The target is a YDG domain-containing protein from Hymenobacter.

Target sequence: MAKQPATFGAVAGFQEGYEFLNRLELSASGVHRPTRAGIGARSGLGAESIVLAEGYEDDVDLGHVILYTGQGGRSSTSGQQVADQTLTGANLELARNCTTGLPVRVVRRIQQAGGHFFYRYDGLYRTTAYWQETGKSGFSIWRFKLERMPLTEGAPNSAADI

Starting minibinder: MSREEREELERAVREAYRRASRGEREAEVETPSGIFRYTLLPVNKSPDLPASARFFNLTAPGGSTYWIEALVEGDEARVRMAILLR

The predicted pose of the binder on its target:
């Protein structure tokens, strides 16, 4: 299958606040391309997007600041952190954003009543720091600090395509 | 967290900065409430953060662990953010 070009920054037609019913709809939009992975990485270029779905025990979400947990080391049986993470694959790509300054689209899974949920595009963030530390379960994790970029509501802004 | 706990946390952070600025990247800080433990995190920072930003994990005597972002200049430190991790 032909690869789509990497897309950093806003995706035309999908402004901040846009709601998606499920991961397939989200993937089709291009806002977050993977149907399952939480990091939409492009090898050698960086991460285009992340989904914050409260899947990692070490995630901290303050809205405009996120301490995002890298991928890896979760048990296929229990889902808990059971091994150290490495700065490889998607984790390495998200780290590249810290160096390059390229923005990351942030999507949040929003819990609704009745056990249902949807996904909301919450705008562009920058990876401003990353580091390794010991997580709640005692294994080494990679943390990525993401900070929300200023909102430009309703205004076209060609300079936002960094 | 109580007002007393927050004030003690902020005192511990300032002391952790003073010791970390002398190269003590991990240490214990004695306070009236007990011993805080800190680790200066070896963070890779983007140009979007101030060069003076420093990051710590700090464990209070009760076992709570905080992620701390501080801005440090000369002999001064200002806590920009304190986030309870556990």
């Amino acid at each position: 299958m032909a690869k789509q070009p990497a897309t950093f920054g806003a995706v035309a037609g999908f402004q901040e606040g846009y709601e998606f019913l499920n991961r397939l709809e989200l993937s089709a939009s291009g806002v977050h391309r993977p149907t399952r992975a939480g990091i939409g990485a492009r090898s050698g270029l960086g991460a285009e997007s992340i989904v914050l779905a409260e899947g990692y025990e070490d995630d901290v979400d303050l809205g405009h600041v996120i301490l995002y947990t890298g991928q890896g080391g979760r048990s296929s049986t229990s889902g808990q952190q059971v091994a150290d993470q490495t700065l490889t694959g998607a984790n390495l790509e998200l780290a590249r954003n810290c160096t390059t300054g390229l923005p990351v689209r942030v999507v949040r899974r929003i819990q609704q009543a009745g056990g249902h949920f949807f996904y909301r595009y919450d705008g562009l963030y920058r990876t401003t720091a990353y580091w390794q530390e010991t997580g709640k379960s005692g294994f080494s994790i990679w943390r990525f600090k993401l900070e929300r970029m200023p909102l430009t509501e309703g205004a076209p802004n060609s300079a936002a395509d960094i | 967290m109580s007002r007393e706990e927050r004030e003690e946390l902020e005192r511990a952070v300032r002391e952790a900065y003073r010791r970390a600025s002398r190269g003590e990247r991990e240490a214990e800080v004695e306070t009236p409430s007990g011993i805080f433990r800190y680790t200066l995190l070896p963070v890779n920072k983007s140009p979007d953060l101030p060069a003076s930003a420093r990051f710590f994990n700090l464990t209070a005597p009760g076992g709570s662990t905080y992620w701390i972002e501080a801005l440090v200049e000369g002999d001064e430190a200002r806590v920009r953010m304190a986030i309870l991790l556990r």

Every structure and every effect on binding described here comes from computation, not experiment.

## Mutant 1: positions 43 and 44

The starting design, the first incumbent, receives valine 43 to isoleucine and asparagine 44 to valine. Predicted binding is neither stronger nor weaker, so the incumbent stays. In this binder loop, Ile43 keeps contact with target Trp131 but loses Ala129. Val44 gives up a side-chain hydrogen bond to target Tyr130 yet retains the packing and backbone pairing, which may matter more.

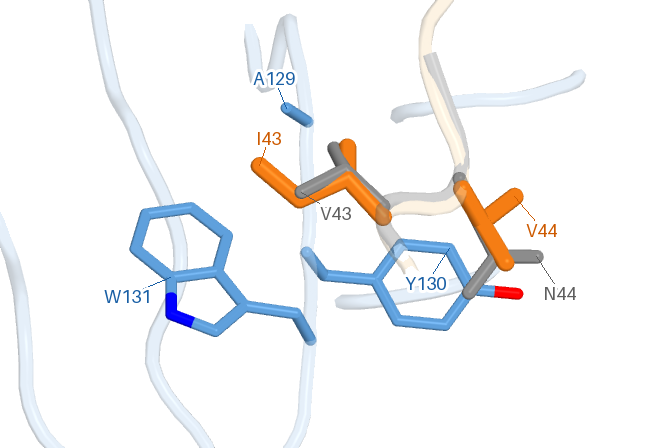
Binder positions 43 and 44 beside target Ala129, Tyr130 and Trp131, with old side chains gray, new ones orange and target residues blue. Dashes in these pictures mark polar contacts in a single prediction; a bond that most other predictions lack is treated as absent in the text.

## Mutant 2: positions 43 and 46

The model suggests that valine 43 to phenylalanine with serine 46 to leucine lowers affinity, and the pair is dropped. In the incumbent, Val43 rests against target Ala129 and Trp131, while Ser46 touches Cys98 and pairs backbones with Thr128. The mutant cannot be placed reliably, perhaps because this close-fitting loop lacks room for one or both larger residues.

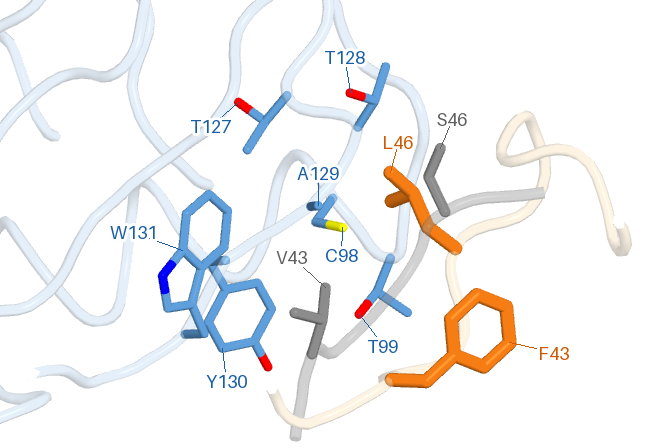
Phe43 and Leu46 overlaid on the incumbent's pose, near target Cys98 and Thr128 through Trp131.

## Mutant 3: position 81

Methionine 81 to glutamate appears highly favorable to predicted binding, and this mutant becomes the incumbent. On the binder's fifth strand, a nonpolar contact with target Val65 gives way to a salt bridge with Lys145. The charge pairing evidently outweighs the lost packing, including that of binder Ile83 on target Val60.

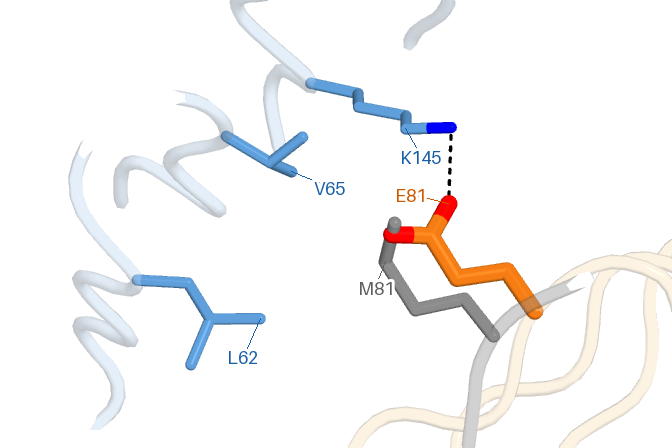
Methionine 81 to glutamate, with target Leu62, Val65 and Lys145.

## Mutant 4: positions 44, 48 and 83

This mutant combines asparagine 44 to tyrosine, aspartate 48 to glycine and isoleucine 83 to tryptophan. It is predicted to be much the weaker binder and is discarded. Tyr44 reaches target Trp142 but loses the side-chain hydrogen bond to Tyr130. Gly48 forfeits a salt bridge with target Arg126, and Trp83 keeps Leu62 but loses Leu67. The bridge from binder Glu81 to target Lys145 also disappears, leaving several possible culprits.

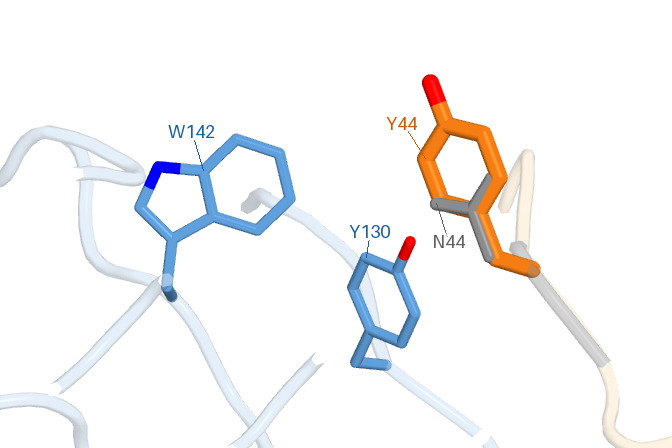
Asparagine 44 to tyrosine, with target Tyr130 and Trp142.

## Mutant 5: positions 38, 73 and 81

Tyrosine 38 to leucine, glutamate 73 to arginine and glutamate 81 to methionine together leave modelled affinity far lower, and none is kept. Positions 38 and 73 have no lasting target contact before or after. Met81 trades the bridge with target Lys145 for packing on Val65, reversing mutant 3, and is the likeliest cause. Binder Asn57 also loses its hydrogen bond to target Glu133.

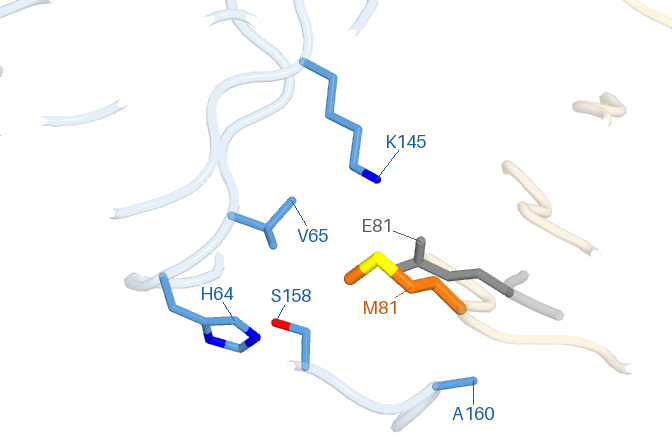
Glutamate 81 to methionine, with target His64, Val65 and Lys145.

## Mutant 6: positions 49 and 55

Leucine 49 to lysine with phenylalanine 55 to methionine seems favorable to computed binding, and both are carried forward. Like leucine, Lys49 lies against target Thr128, but its charged tip adds a salt bridge to Glu147, despite the nearby positive Lys145. Binder Pro47 gains contact with target Thr99, while Arg86 leaves Lys136. Neither residue at 55 steadily touches the target, so the bridge is a plausible, though unisolated, explanation.

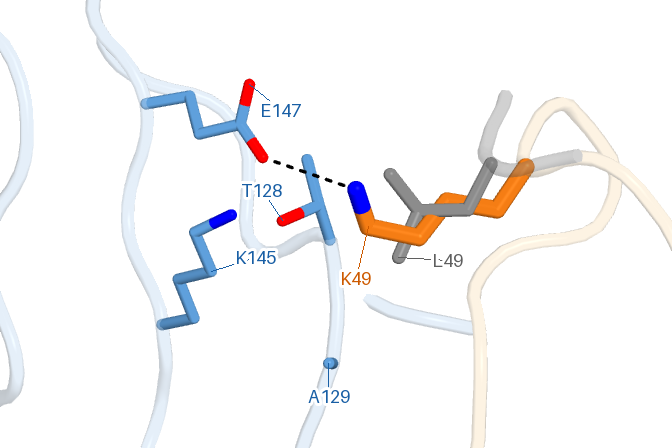
Leucine 49 to lysine, with target Thr128, Lys145 and Glu147.

## Mutant 7: positions 45 and 67

The next mutant carries lysine 45 to leucine and tryptophan 67 to valine. It is the stronger predicted binder and replaces the incumbent. Position 45 only grazes the target either way. On the fourth strand, binder Val67 keeps target Leu67 and Trp131 while releasing Lys145. Removing the large ring may let neighbors settle: binder Met55 now meets target Trp131 and Arg80 bridges to Glu147, although Val43 and Ser46 lose some contacts.

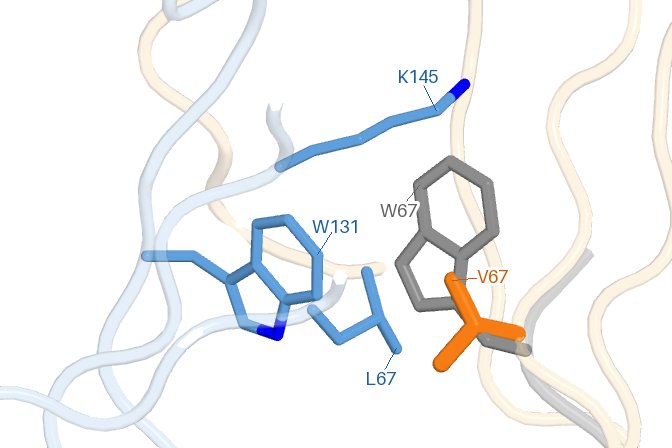
Binder tryptophan 67 to valine, with target Leu67, Trp131 and Lys145.

## Mutant 8: positions 27 and 57

The model suggests that alanine 27 to glycine with asparagine 57 to arginine leaves affinity about where it was, so the incumbent stands. Position 27 has no stable target contact. On the third strand, Arg57 converts a hydrogen bond with target Glu133 into a salt bridge, without evident net benefit in this pairing.

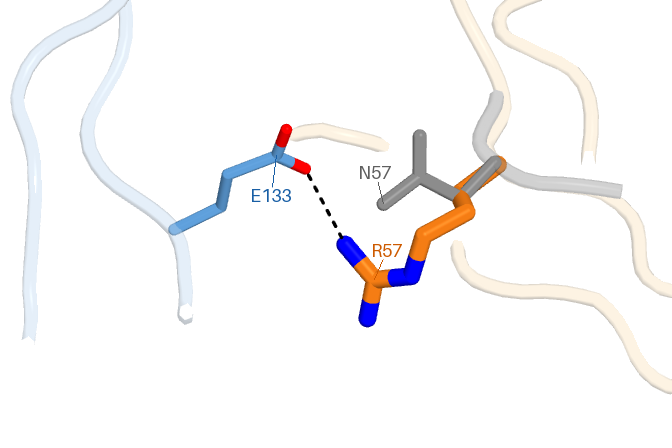
Asparagine 57 to arginine, with target Glu133.

## Mutant 9: positions 57, 85 and 86

Asparagine 57 to arginine, now with leucine 85 to threonine and arginine 86 to glutamine, favors predicted binding, and all three join the incumbent. Arg57 again bridges to target Glu133, here close to the like-charged Arg143. Thr85, like leucine, brushes target Val60, Leu67 and Arg143, and both new terminal residues lightly touch Lys136. Given mutant 8, the gain may come from a polar, less positive terminus beside these basic target residues.

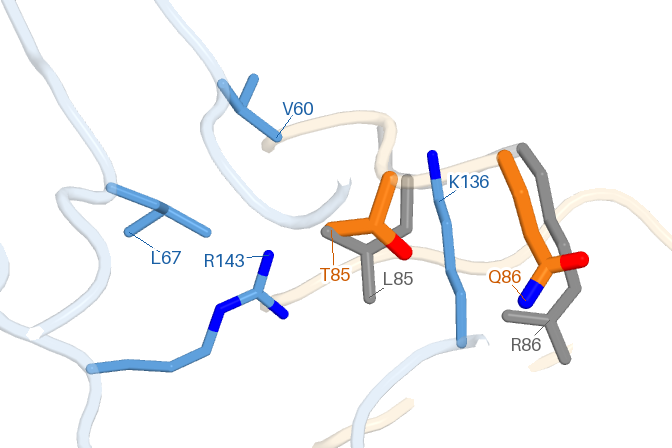
Leucine 85 to threonine and arginine 86 to glutamine, with target Val60, Leu67, Lys136 and Arg143.

## Mutant 10: position 57

Arginine 57 to tyrosine gives a far weaker binder in the model and is rejected. Tyr57 lies against target Glu133 and hydrogen-bonds to it in place of the salt bridge. Lost charge is probably not the whole explanation, since neutral asparagine served about as well as arginine in mutant 8. The rigid ring may fit poorly.

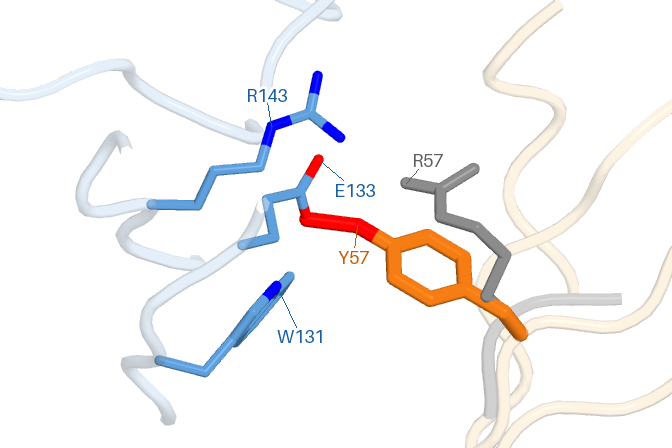
Arginine 57 to tyrosine, with target Trp131, Glu133 and Arg143.

## Mutant 11: position 69

Glutamate 69 to arginine leaves modelled affinity much lower, and the incumbent remains. Glu69, on the fourth strand, forms a salt bridge with target Lys145. With arginine, no dependable binding arrangement emerges, presumably because attraction to that lysine becomes repulsion.

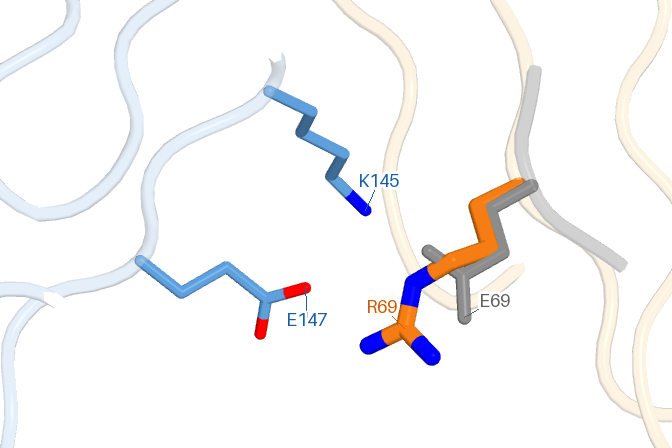
Arg69 overlaid on the incumbent's pose, with target Lys145 and Glu147.

## Mutant 12: position 85

Threonine 85 to isoleucine seems unfavorable to predicted binding and is not retained. Ile85 exchanges threonine's glancing contacts for firmer packing on target Val60, while binder Ile83 loses its own contact there. The larger side chain may simply displace its neighbor, at a site whose basic surroundings suit a small polar residue.

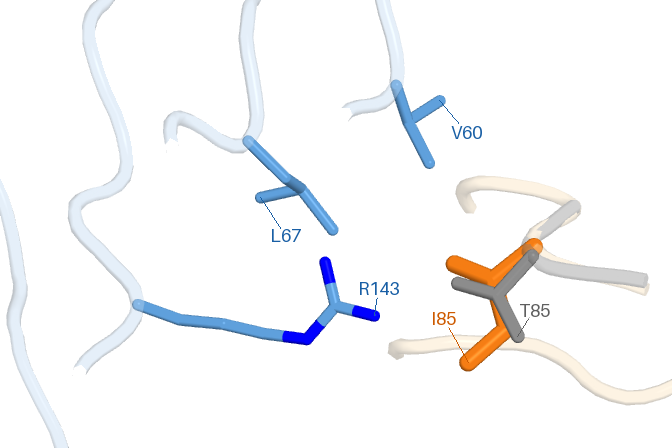
Threonine 85 to isoleucine, with target Val60, Leu67 and Arg143.

## Mutant 13: positions 42 and 44

This mutant pairs proline 42 to isoleucine with asparagine 44 to isoleucine. It is computed to be the weaker binder and is set aside. Position 42 only skims the target around Trp131 in either form. Ile44 keeps its backbone pairing with target Tyr130 but loses the side-chain hydrogen bond, a loss tolerated in mutant 1. The contacts therefore explain little, though removing proline may loosen the loop.

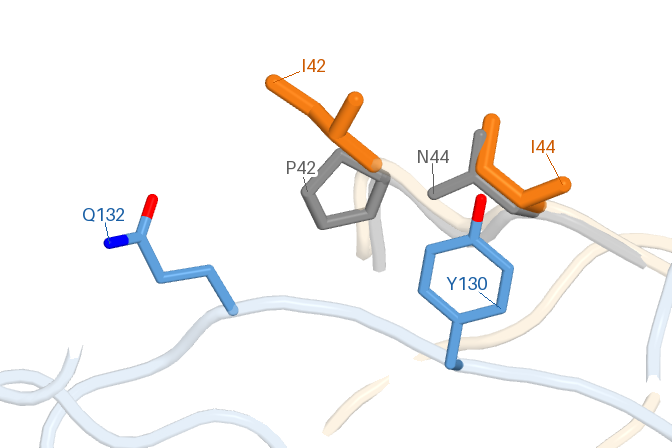
Proline 42 and asparagine 44 to isoleucine, with target Tyr130 and Gln132.

## Mutant 14: positions 41, 69 and 83

The model suggests that leucine 41 to isoleucine, glutamate 69 to lysine and isoleucine 83 to glutamate sharply lower affinity, and the incumbent is kept. The mutant has no trustworthy placement. Leu41 formerly rested on target Trp131, Glu69 paired with Lys145, and Ile83 sat among Val60, Leu62, Val65 and Leu67. Reversing the charge at 69 or putting a charge in that hydrophobic patch could each be responsible.

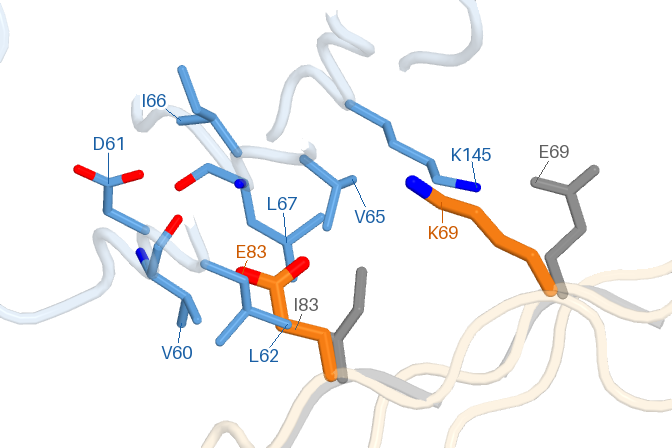
Lys69 and Glu83 overlaid on the incumbent's pose, with target Val60, Leu62, Val65, Leu67 and Lys145.

## Mutant 15: positions 49 and 81

Lysine 49 to arginine with glutamate 81 to histidine appears inconsequential for predicted binding, so neither is adopted. Arg49 preserves the contact with target Thr128 and the bridge to Glu147. His81 loses a hydrogen bond to target His64 and replaces the Lys145 salt bridge with a hydrogen bond. It also packs against target Glu147, which glutamate would repel. A neutral polar partner for Lys145 may thus suffice here.

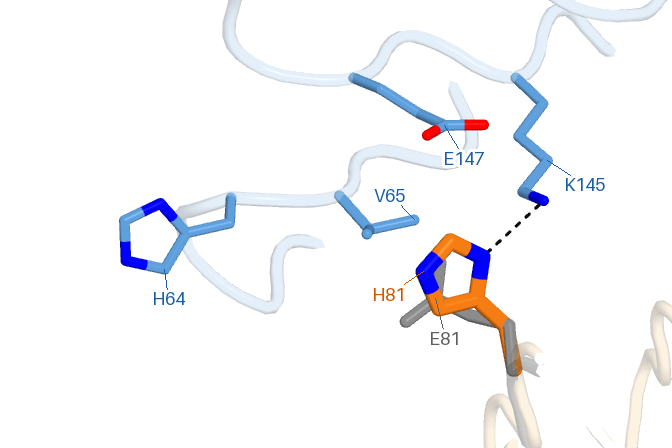
Glutamate 81 to histidine, with target His64, Val65, Lys145 and Glu147.

## Mutant 16: positions 44 and 69

Asparagine 44 to isoleucine is combined with glutamate 69 to glutamine. The mutant is predicted to bind far more weakly and is discarded. Ile44 again loses the side-chain hydrogen bond to target Tyr130. Gln69 makes only faint contact with target Lys145, and binder Arg80 loses its bridge to Glu147. Because glutamine keeps roughly glutamate's shape, the missing charge is the leading suspect, though Ile44 may contribute.

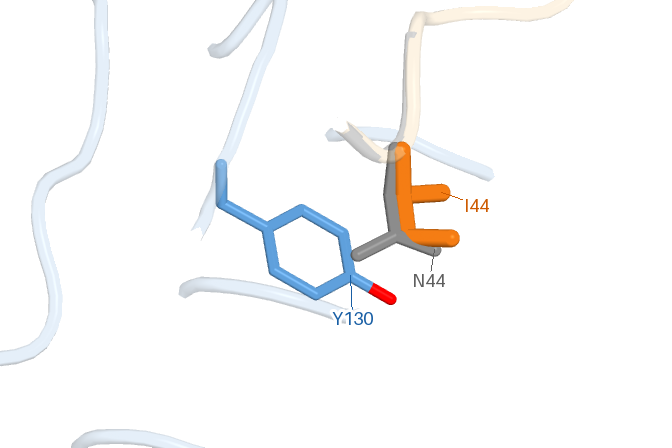
Asparagine 44 to isoleucine, with target Tyr130.

## What the target favors

The best design is mutant 9, which has a confidently modelled interface and is predicted to bind far better than the start.

Final sequence: MSREEREELERAVREAYRRASRGEREAEVETPSGIFRYTLLPVNLSPDKPASARMFRLTAPGGSTYVIEALVEGDEARVREAILTQ

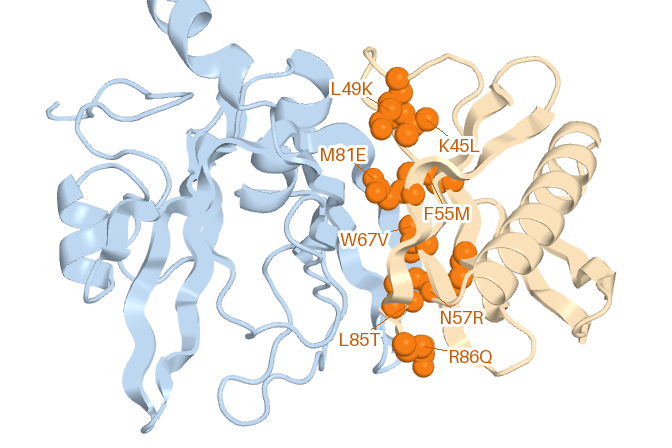
The final complex, with the target pale blue, the binder pale orange and side chains that differ from the start as orange spheres.

The predictions favor complementary charges around target Lys145 and Glu147. The lysine calls for glutamate at binder position 69 and a polar partner, glutamate or possibly histidine, at 81. Target Glu147 is met by binder Arg80 and by lysine or arginine at 49, while target Glu133 accepts arginine or asparagine at 57.

The favored nonpolar contacts use moderately sized side chains. Binder Ile83 covers the patch of target Val60, Leu62, Val65 and Leu67, and binder Leu41, Val43, Met55 and Val67 gather around target Trp131. Binder positions 44 and 46 pair their backbones with target Tyr130 and Thr128, and position 85 prefers threonine to isoleucine.

The predictions argue against a positive charge at binder position 69, methionine at 81 and tyrosine at 57. Less certainly, since these mutations came in combinations, they discourage glutamine at 69, bulky residues at 43 and 46, replacing Pro42, and a charge or large ring at 83.